# Designing an antibody around a loop tryptophan of a DUF2218 protein

A tryptophan in a loop is the landmark of this site on the target, a DUF2218 domain-containing protein from Gammaproteobacteria. The binder, an antibody Fv, reaches it with both chains.

Target sequence: MTLSATAHVVTATPARYINRLCKHFAHRVPVSHDEQQGRIEFDLGLGLLRAEGDGLTLAVESATPEGLERLKEIVGSHFVRVAWQEELDLEWSA

Starting binder: VH: EVQLLESGGGLVQPGGSLRLSCAASGFTFSKLPMSWVRQAPGKGLEWVSVISRGKGKTYYADSVKGRFTISRDNSKNTLYLQMNSLRAEDTAVYYCTTDDEELDEDVFAYWGQGTLVTVSS VL: DIVMTQSPLSLPVTPGEPASISCRSSQSPLDYFDIYEIDWYLQKPGQSPQLLIYLISSRVSGVPDRFSGSGSGTDFTLKISRVEAEDVGVYYCMQQIQFPFTFGQGTKLEIK

A model of the two together, with the target as the first chain:
């Protein structure tokens, strides 16, 4: 039923990006977060953020392939904007 | 306490060059981005350039791109602005700014006193 | 480039009365989830600028609660519920959403 994709980014400051990204979406959709994880409830599905390993894991879930691709773009593009200081090559796997 | 102190301003002819410095203290310099913002006499604020923490990715306002170079020396806690091919419209007070370590947002939280650059023939 | 347009450019206010400063961006959000990061700065006479409000409505620690920010889309507002003499200076809005970062022209608040 649920399609998913993940991306992992090496960063020394995963909590900073969880906080920033969640705050940016909070004025549009329901969001909850702490220093270790974030949950963003889009109409199209779910965005998840987790501080783990050497950085931050981004995950998206949707009921449709079209919704999944849209959520990758929404979450990915917004992350790239807030993480302008990082050297990023954001790659989704699923 | 965060302190930023600009220096290197002065009078220069059009086409000339000048290098500004900003001595920083009171925070871990290498972990914050640094910016230059300028203000022409009697005018508003104009962002000039930013350099990222650590690795030093750089971005510039269109009006200075190709003429100005921002750089940092993390071992000396110093930010630089190399200004080449100066024009009359570059006349301004130049401020050094940085983020707040405790906010997770990009802001201009701390400002120096500024240094005046005058480009006049 | 995003152009930030402030109005009014000059704002004389009777002490104790409210003040409102408008800031408009030249670009609409590109999609529903675009977020405008809008900050407000005050430059008091003879001083360097100081940050008042970030992320549209968040007050910096120590900024009085008579200052409030709001807005969405392309329209943003700074309000002062009761102007005091210490509030005089030039107010600037700024966007940090995309490079190059840009300021509004400034609004000079004066006591009349």
């Amino acid at each position: 039923m649920t399609l998913s994709a993940t991306a992992h980014v090496v960063t020394a400051t995963p909590a900073r990006y969880i906080n920033r990204l969640c705050k940016h979406f909070a004025h549009r959709v329901p969001v909850s977060h702490d220093e270790q994880q974030g949950r963003i409830e889009f109409d199209l599905g779910l965005g998840l953020l987790r501080a783990e390993g050497d950085g931050l894991t981004l995950a998206v879930e949707s009921a449709t392939p079209e919704g999944l691709e849209r959520l990758k773009e929404i979450v990915g593009s917004h992350f790239v904007r807030v993480a302008w200081q990082e050297e990023l090559d954001l790659e989704w796997s699923a | 306490e965060v302190q930023l102190l600009e220096s290197g301003g002065g009078l220069v002819q059009p086409g000339g060059s000048l290098r500004l410095s900003c001595a920083a203290s009171g925070f871990t310099f290498s972990k914050l981005p640094m910016s230059w913002v300028r203000q022409a006499p009697g005018k508003g604020l104009e962002w000039v350039s930013v350099i990222s923490r650590g690795k030093g990715k750089t971005y510039y306002a269109d009006s200075v791109k190709g003429r100005f170079t921002i750089s940092r020396d993390n071992s000396k806690n110093t930010l630089y602005l190399q200004m080449n091919s100066l024009r009359a419209e570059d006349t301004a007070v130049y401020y050094c700014t940085t983020d707040d370590e405790e906010l997770d947002e990009d802001v201009f939280a701390y400002w120096g006193q500024g240094t005046l650059v005058t480009v006049s023939s | 480039d995003i152009v930030m347009t402030q109005s009014p450019l000059s704002l004389p206010v009777t002490p104790g009365e409210p003040a409102s400063i408008s800031c408009r961006s030249s670009q609409s959000p590109l999609d529903y989830f675009d977020i405008y990061e809008i900050d407000w700065y005050l430059q008091k006479p003879g001083q360097s600028p100081q940050l008042l409000i970030y992320l549209i409505s968040s007050r910096v620690s120590g900024v009085p609660d008579r200052f409030s920010g709001s807005g969405s889309g392309t329209d943003f507002t700074l309000k002062i519920s009761r102007v005091e003499a210490e509030d005089v200076g030039v107010y600037y809005c700024m966007q940090q959403i995309q490079f190059p970062f840009t300021f509004g022209q400034g609004t000079k608040l004066e006591i009349k």

Binder residues carry H: for the heavy chain or L: for the light chain and are numbered sequentially along each chain. Target residues have no prefix, so H24 is a target histidine. All structures and binding changes here come from computational prediction rather than measurement.

The tryptophan, W84, lies against H:P33, H:V50, H:S52, H:Y59 and L:F99. Acidic residues in the third heavy-chain binding loop, CDR-H3, face the helical arginines R16 and R20, while CDR-L1 meets a largely nonpolar patch around F25. The starting binder is the first running best.

## 1. Positions H:105 and L:34

The mutations are E to W at position H:105 and D to Q at position L:34, replacing acids that form salt bridges with R20 and R81, respectively. There is reason to expect that the pair makes binding weaker.

The tryptophan lies against R20, and the glutamine only grazes R28. Neither can balance an arginine's charge, so losing the two bridges is the likely cost.

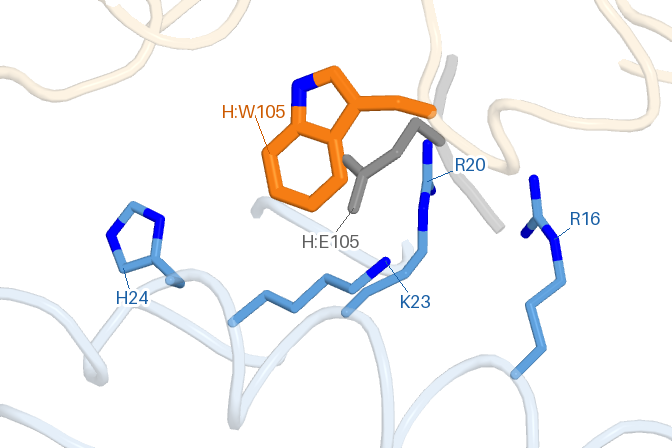
E to W at position H:105 beside R16, R20, K23 and H24, with the old side chain gray, the new one orange and target residues blue. In every panel, a dashed line is a polar contact in that particular model; the description keeps to bonds found in a majority of the models.

## 2. Positions L:55 and L:97

This variant makes L to E at position L:55 and I to Q at position L:97, where the old residues merely brush K23 and R81. For the binder carrying both, the predicted association is disfavored relative to the running best.

L:E55 gains a salt bridge to K23 and L:Q97 a backbone hydrogen bond with R81, while H:D104 loses contacts with R16 and N19. Polar groups must shed water to pair up, and the new bonds may not repay that cost.

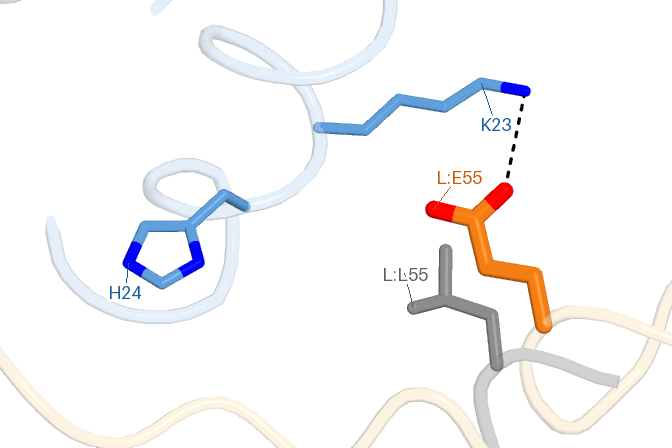
L to E at position L:55, with K23 and H24.

## 3. Positions H:50, H:106 and L:99

V to I at position H:50 and F to M at position L:99 alter two neighbors of W84. D to N at position H:106 replaces an acid that bridges R16 and R20 and hydrogen-bonds to W84. Carrying these, the binder is predicted to bind far worse than the running best.

All three new residues touch W84, but H:N106 keeps none of those polar bonds. Asparagine is about the size of aspartate, which points toward the missing charge, although altered packing may contribute.

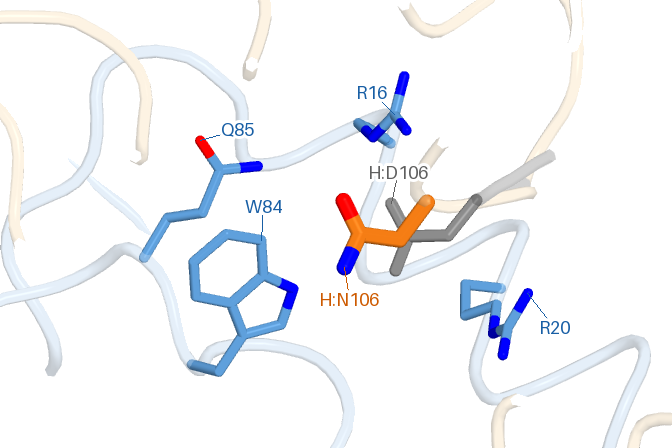
D to N at position H:106, with R16, R20, W84 and Q85.

## 4. Positions H:33, H:106 and L:32

Here P to H at position H:33 accompanies D to Q at position H:106 and Y to M at position L:32. The proline rests on W84 and Q85, the aspartate pairs with R16 and R20, and the tyrosine contacts R28. There is reason to expect that the set makes binding much weaker.

The modelled placement is too uncertain to read contacts from. Crowding near W84 and loss of the acid are plausible causes.

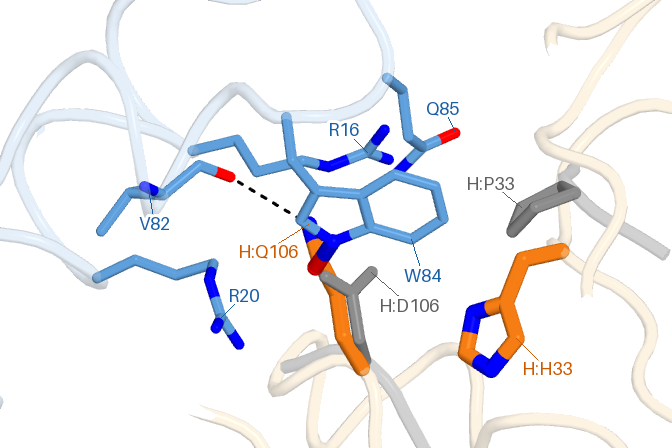
D to Q at position H:106 and P to H at position H:33, with R16, R20, W84 and Q85.

## 5. Positions H:104, H:105 and L:34

D to Y at position H:104 replaces a contact with R16, N19 and R20. E to D at position H:105 and D to H at position L:34 change the partners of R20 and R81. For this binder, the computed association is strongly disfavored relative to the running best.

The tyrosine reaches E35, H:D105 keeps the R20 bridge, and the histidine meets S77 and H78 instead of R81. Removing two acids opposite a basic surface probably outweighs the additions.

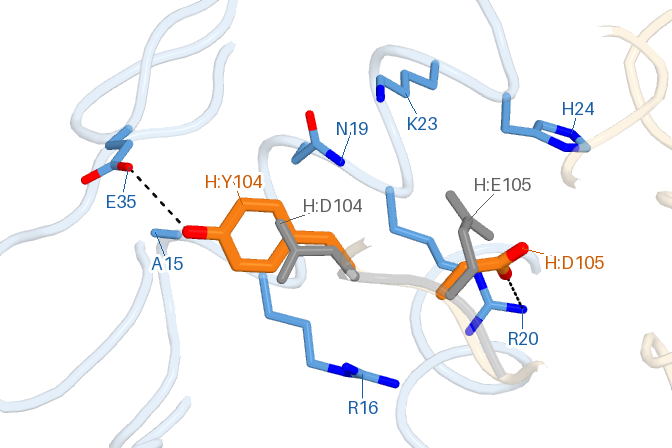
D to Y at position H:104 and E to D at position H:105, with R16, N19, R20 and E35.

## 6. Positions H:53, H:103 and H:105

The mutations are R to Y at position H:53, L to R at position H:103 and E to D at position H:105. The old arginine contacts T13, Q85 and E86, the leucine has a backbone hydrogen bond with R16, and the glutamate pairs with R20. Carrying all three, the binder is expected to bind far worse than the running best.

The tyrosine hydrogen-bonds to R16, Y17 and E86 but cannot keep the E86 salt bridge. H:D105 turns to K23, and H:D106 loses its bridge to R16. Adding a positive charge to CDR-H3 may unsettle its pairing with the basic helix.

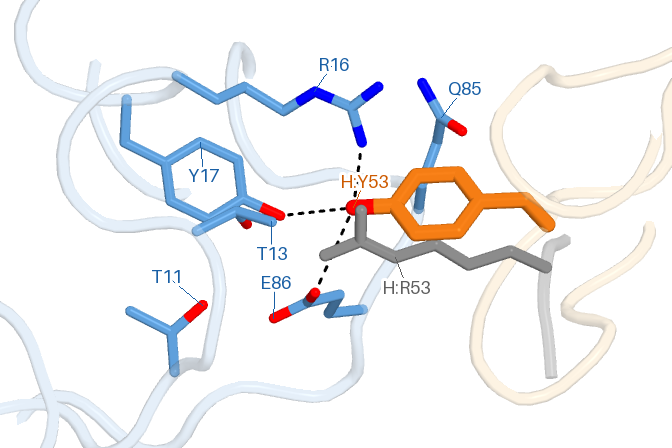
R to Y at position H:53, with T13, R16, Y17, Q85 and E86.

## 7. Positions H:33 and H:104

P to R at position H:33 changes a neighbor of W84 and Q85, and D to I at position H:104 replaces the acid hydrogen-bonded to N19. There is reason to expect that together they make binding much weaker.

The arginine touches W84 but not Q85, and the isoleucine lies on R16 and N19 without the N19 bond. Extra bulk beside W84 and lost polarity at the helix could both matter.

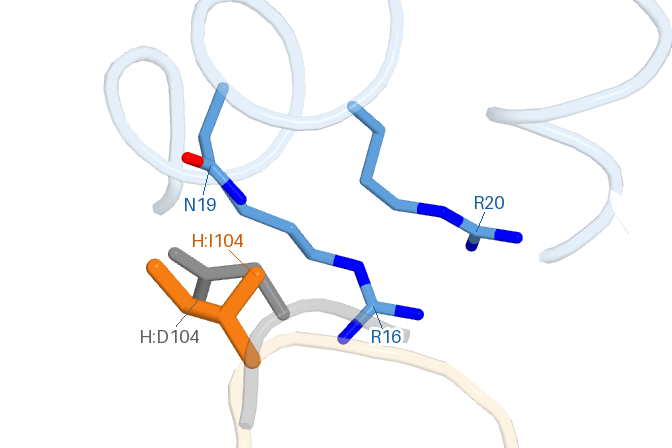
D to I at position H:104, with R16, N19 and R20.

## 8. Positions H:57 and H:59

This variant pairs K to H at position H:57 with Y to T at position H:59. The lysine hydrogen-bonds to the backbone of W84 and E86, and the tyrosine flanks W84. For the binder carrying both, the modelled association is strongly disfavored relative to the running best.

The histidine keeps the bond to W84 but not to E86, and the threonine makes no lasting contact. Shorter side chains seem unable to enclose this target loop as fully.

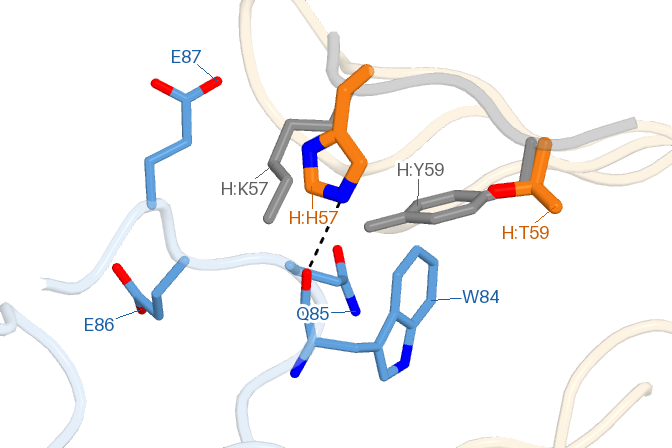
K to H at position H:57 and Y to T at position H:59, with W84, Q85, E86 and E87.

## 9. Positions H:53, L:33 and L:35

R to Q at position H:53 replaces the partner of E86. F to V at position L:33 replaces a ring set among F25, R28, V29, F42 and I74, and I to K at position L:35 changes a contact with H24 and H27. Carrying these, the binder is predicted to bind far worse than the running best.

The valine touches H24 and H78 instead, and L:Y32 takes over part of the vacated patch, suggesting that the patch suits a ring. Salt bridges to E86 and from H:E105 to R20 also disappear, so the cost may be shared.

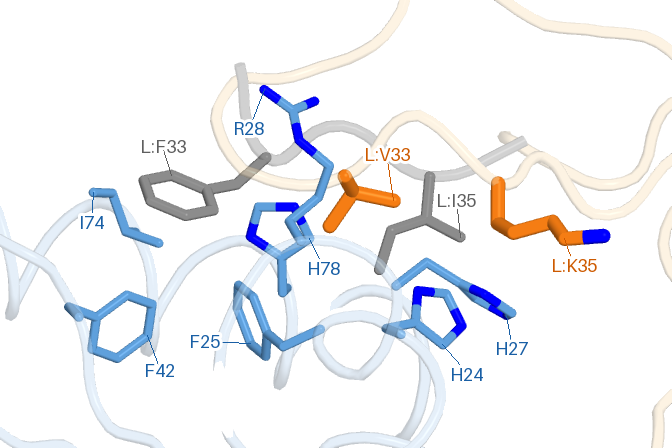
F to V at position L:33 and I to K at position L:35, with H24, F25, H27, F42, I74 and H78.

## 10. Positions H:104 and L:33

D to N at position H:104 alters the contact with R16, N19 and R20, while F to Y at position L:33 adds a hydroxyl to the ring in the F25 patch. There is reason to expect that the pair makes binding neither stronger nor weaker.

The tyrosine keeps most of the packing and adds a backbone hydrogen bond with H24, whereas the asparagine retains only R16. Both changes may be mild, or a gain may cancel a loss. Neither is carried forward.

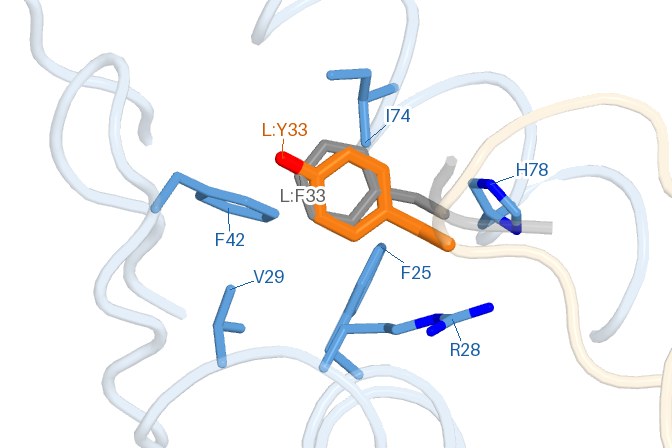
F to Y at position L:33, with F25, R28, V29, F42 and I74.

## 11. Positions H:33, H:53 and L:35

P to A at position H:33 and R to F at position H:53 change contacts with the W84 loop, and I to V at position L:35 trims the residue on H24 and H27. For this binder, the predicted association is on par with the running best, which stays in place.

The alanine and phenylalanine both make backbone hydrogen bonds with Q85, the ring lies on Q85 and E86, and the valine keeps H27. A close fit along the loop may offset the lost E86 salt bridge.

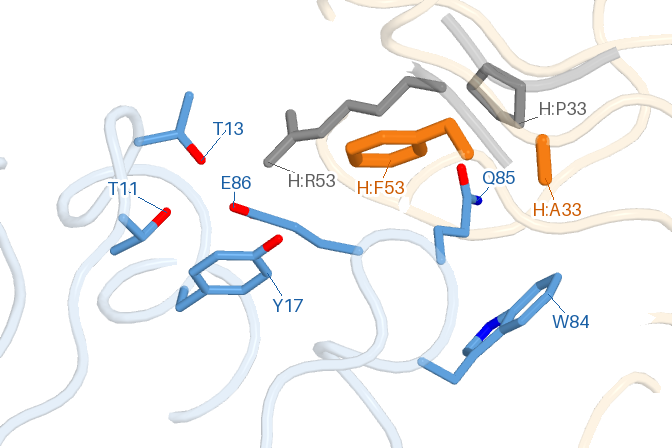
R to F at position H:53 and P to A at position H:33, with T13, W84, Q85 and E86.

## 12. Positions H:33, H:59 and H:104

P to H at position H:33 and Y to F at position H:59 change two neighbors of W84, and D to Q at position H:104 replaces the partner of N19. Carrying these, the binder is expected to bind far worse than the running best.

Both rings still touch W84, but the glutamine contacts only R16, and L:F33 loses F42 and I74. The binder may shift to accommodate histidine, consistent with the poor showing of other variants with a large residue at H:33.

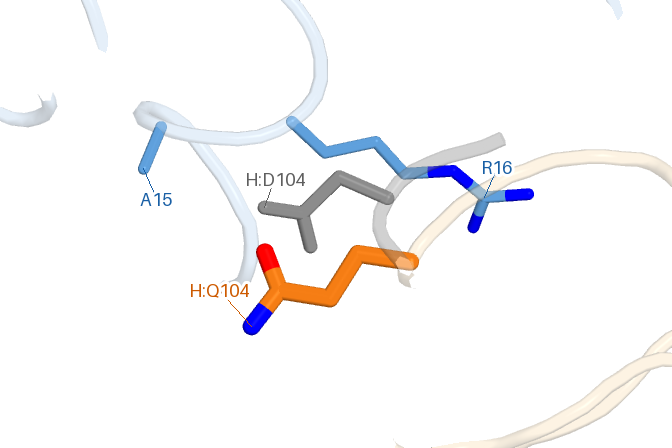
D to Q at position H:104 near A15 and R16, with the old binder overlaid on the new pose.

## 13. Positions L:33 and L:35

This variant combines F to Y at position L:33, in the F25 patch, with I to V at position L:35, against H24 and H27. There is reason to expect that the pair makes binding stronger, and it becomes the running best.

The tyrosine preserves the ring's packing and adds the backbone hydrogen bond with H24. The valine lies on H27 and R28, and L:E37 trades its R20 bridge for a hydrogen bond to H27. Each mutation appears earlier in a tied variant, so they may work best together, or their earlier companions may mask a benefit.

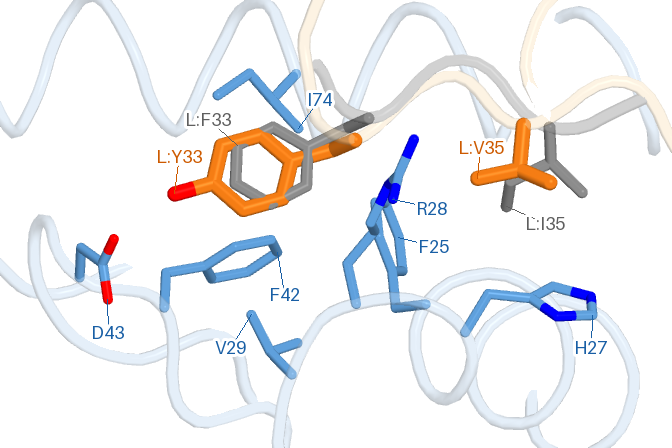
F to Y at position L:33 and I to V at position L:35, with F25, H27, R28, V29, F42 and I74.

## 14. Positions H:105, L:32 and L:37

The mutations are E to D at position H:105, which pairs with R20; Y to E at position L:32, which contacts R28; and E to P at position L:37, which hydrogen-bonds to H24 and H27. For this binder, the computed association is disfavored relative to the new running best.

The R20 bridge survives and L:E32 finds R70, but it leaves R28, and the proline loses both histidines. One new salt bridge apparently does not replace that CDR-L1 fit.

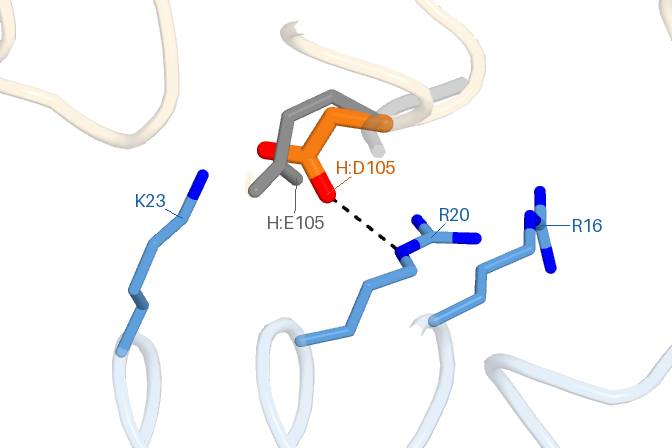
E to D at position H:105, with R16, R20 and K23.

## 15. Positions H:104, L:56 and L:99

D to Y at position H:104 joins I to N at position L:56 and F to S at position L:99. The aspartate contacts R16, N19 and R20, the isoleucine skims H27, and the phenylalanine rests on W84. Carrying these, the binder is predicted to bind far worse than the running best.

No reliable arrangement of the complex emerges, so the new contacts are unknown. Losing an acid at the helix and a ring beside W84 is a reasonable guess at the cause.

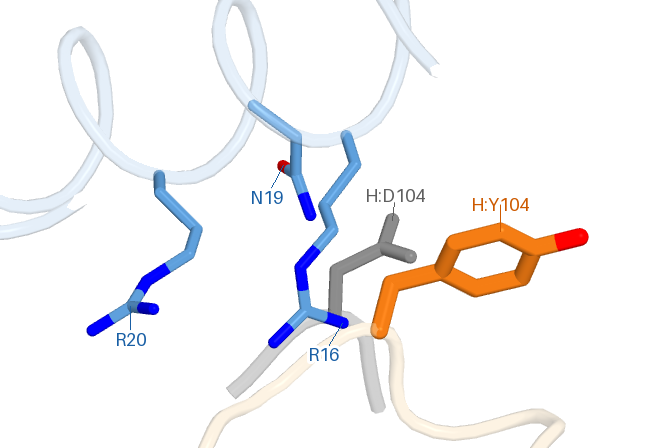
D to Y at position H:104 near R16, N19 and R20, with the variant overlaid on the earlier design's pose.

## 16. Positions H:53 and H:105

R to N at position H:53 and E to W at position H:105 replace the salt-bridge partners of E86 and R20. There is reason to expect that the pair makes binding weaker.

The asparagine keeps only a backbone hydrogen bond with Q85, and the tryptophan rests on R20. As in variant 1, neutral contacts seem an incomplete substitute for two charge pairs.

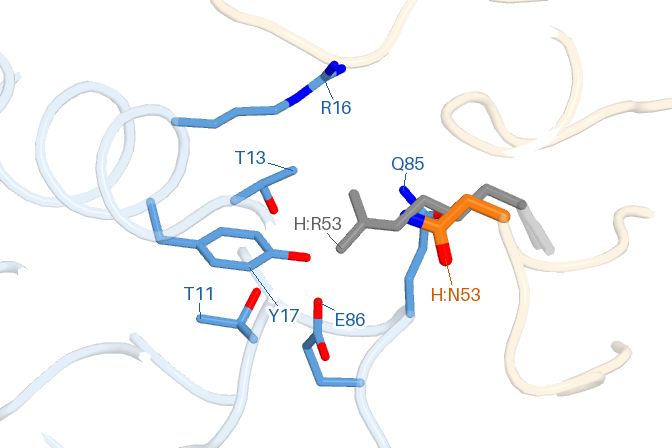
R to N at position H:53, with T13, R16, Q85 and E86.

## 17. Positions H:32, H:109 and L:57

The mutations are L to H at position H:32, A to V at position H:109 and S to D at position L:57. None of the old residues touches the target consistently. For the binder carrying them, the predicted association is favored over the running best, and all three are carried forward.

Only the aspartate reaches the target, grazing H27. Elsewhere, L:L55 settles against K23, H:R53 against Q85 and H:D104 against N19. An indirect effect on loop shape is possible, but the mutated residues' contacts do not explain the gain.

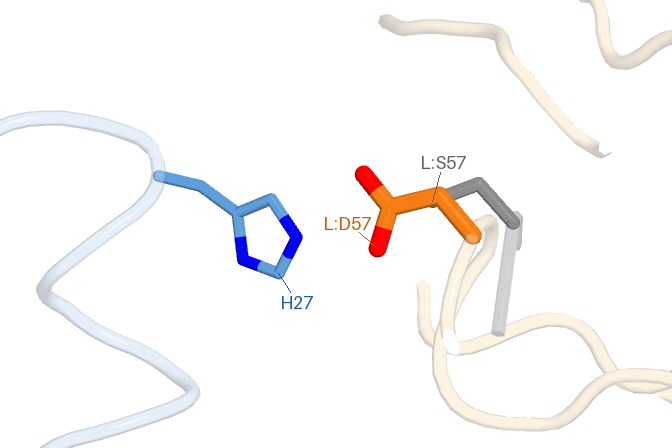
S to D at position L:57, with H27.

## 18. Positions H:53, H:57 and L:32

R to F at position H:53 replaces the partner of E86, K to R at position H:57 changes the residue bonded to the W84 and E86 backbone, and Y to E at position L:32 replaces a contact with R28. Carrying these, the binder is expected to bind far worse than the running best.

The phenylalanine lies on Q85 and E86, H:R57 moves to E87, and L:E32 pairs with R70. H:P33 loses W84, and H:E105 loses its R20 bridge. Since variant 11 tolerates the same phenylalanine, the accompanying mutations or the different background probably matter.

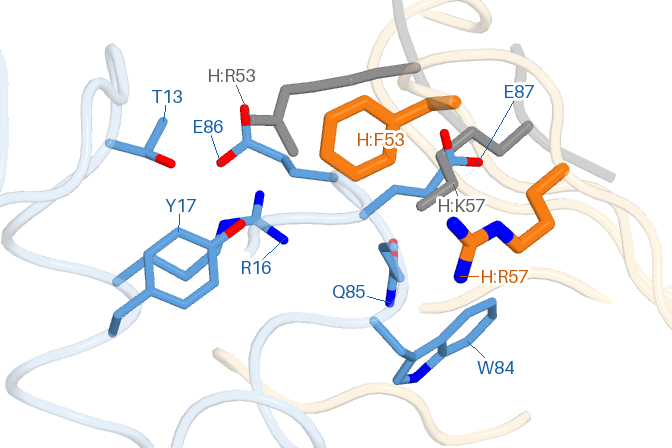
R to F at position H:53 and K to R at position H:57, with W84, Q85, E86 and E87.

## The resulting design

The best design overall is variant 17, predicted to bind better than the start and modelled with a confident interface. It carries L:Y33 and L:V35 from variant 13, plus H:H32, H:V109 and L:D57.

Final binder: VH: EVQLLESGGGLVQPGGSLRLSCAASGFTFSKHPMSWVRQAPGKGLEWVSVISRGKGKTYYADSVKGRFTISRDNSKNTLYLQMNSLRAEDTAVYYCTTDDEELDEDVFVYWGQGTLVTVSS VL: DIVMTQSPLSLPVTPGEPASISCRSSQSPLDYYDVYEIDWYLQKPGQSPQLLIYLIDSRVSGVPDRFSGSGSGTDFTLKISRVEAEDVGVYYCMQQIQFPFTFGQGTKLEIK

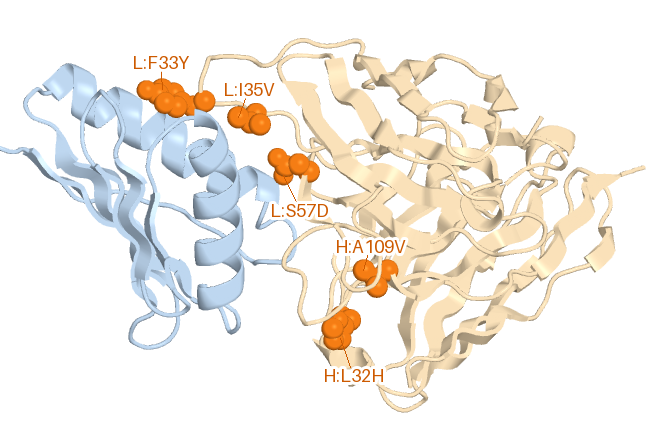
The whole final complex, with the target pale blue, the binder pale orange and side chains that differ from the start as orange spheres.

## What this target wants

Every variant changes several residues, so preferences at single positions are inferences. Around W84, the predictions favor a snug enclosure: a small residue at H:33, valine at H:50, rings at H:59 and L:99, and lysine at H:57 to reach the loop's backbone. Arginine at H:53 suits E86, though phenylalanine is tolerated in one setting.

Opposite the target's arginines, they favor acids, with H:D104, H:E105 and H:D106 along R16 and R20, and L:D34 at R81. In the F25 patch they favor an aromatic residue at L:33, best as tyrosine together with valine at L:35, while L:Y32 stays on R28.

The predictions disfavor combinations that put bulky residues at H:33 or H:104, remove rings beside W84 or F25, or neutralize the salt-bridging acids. A new polar bond elsewhere seldom appears to make up for those losses.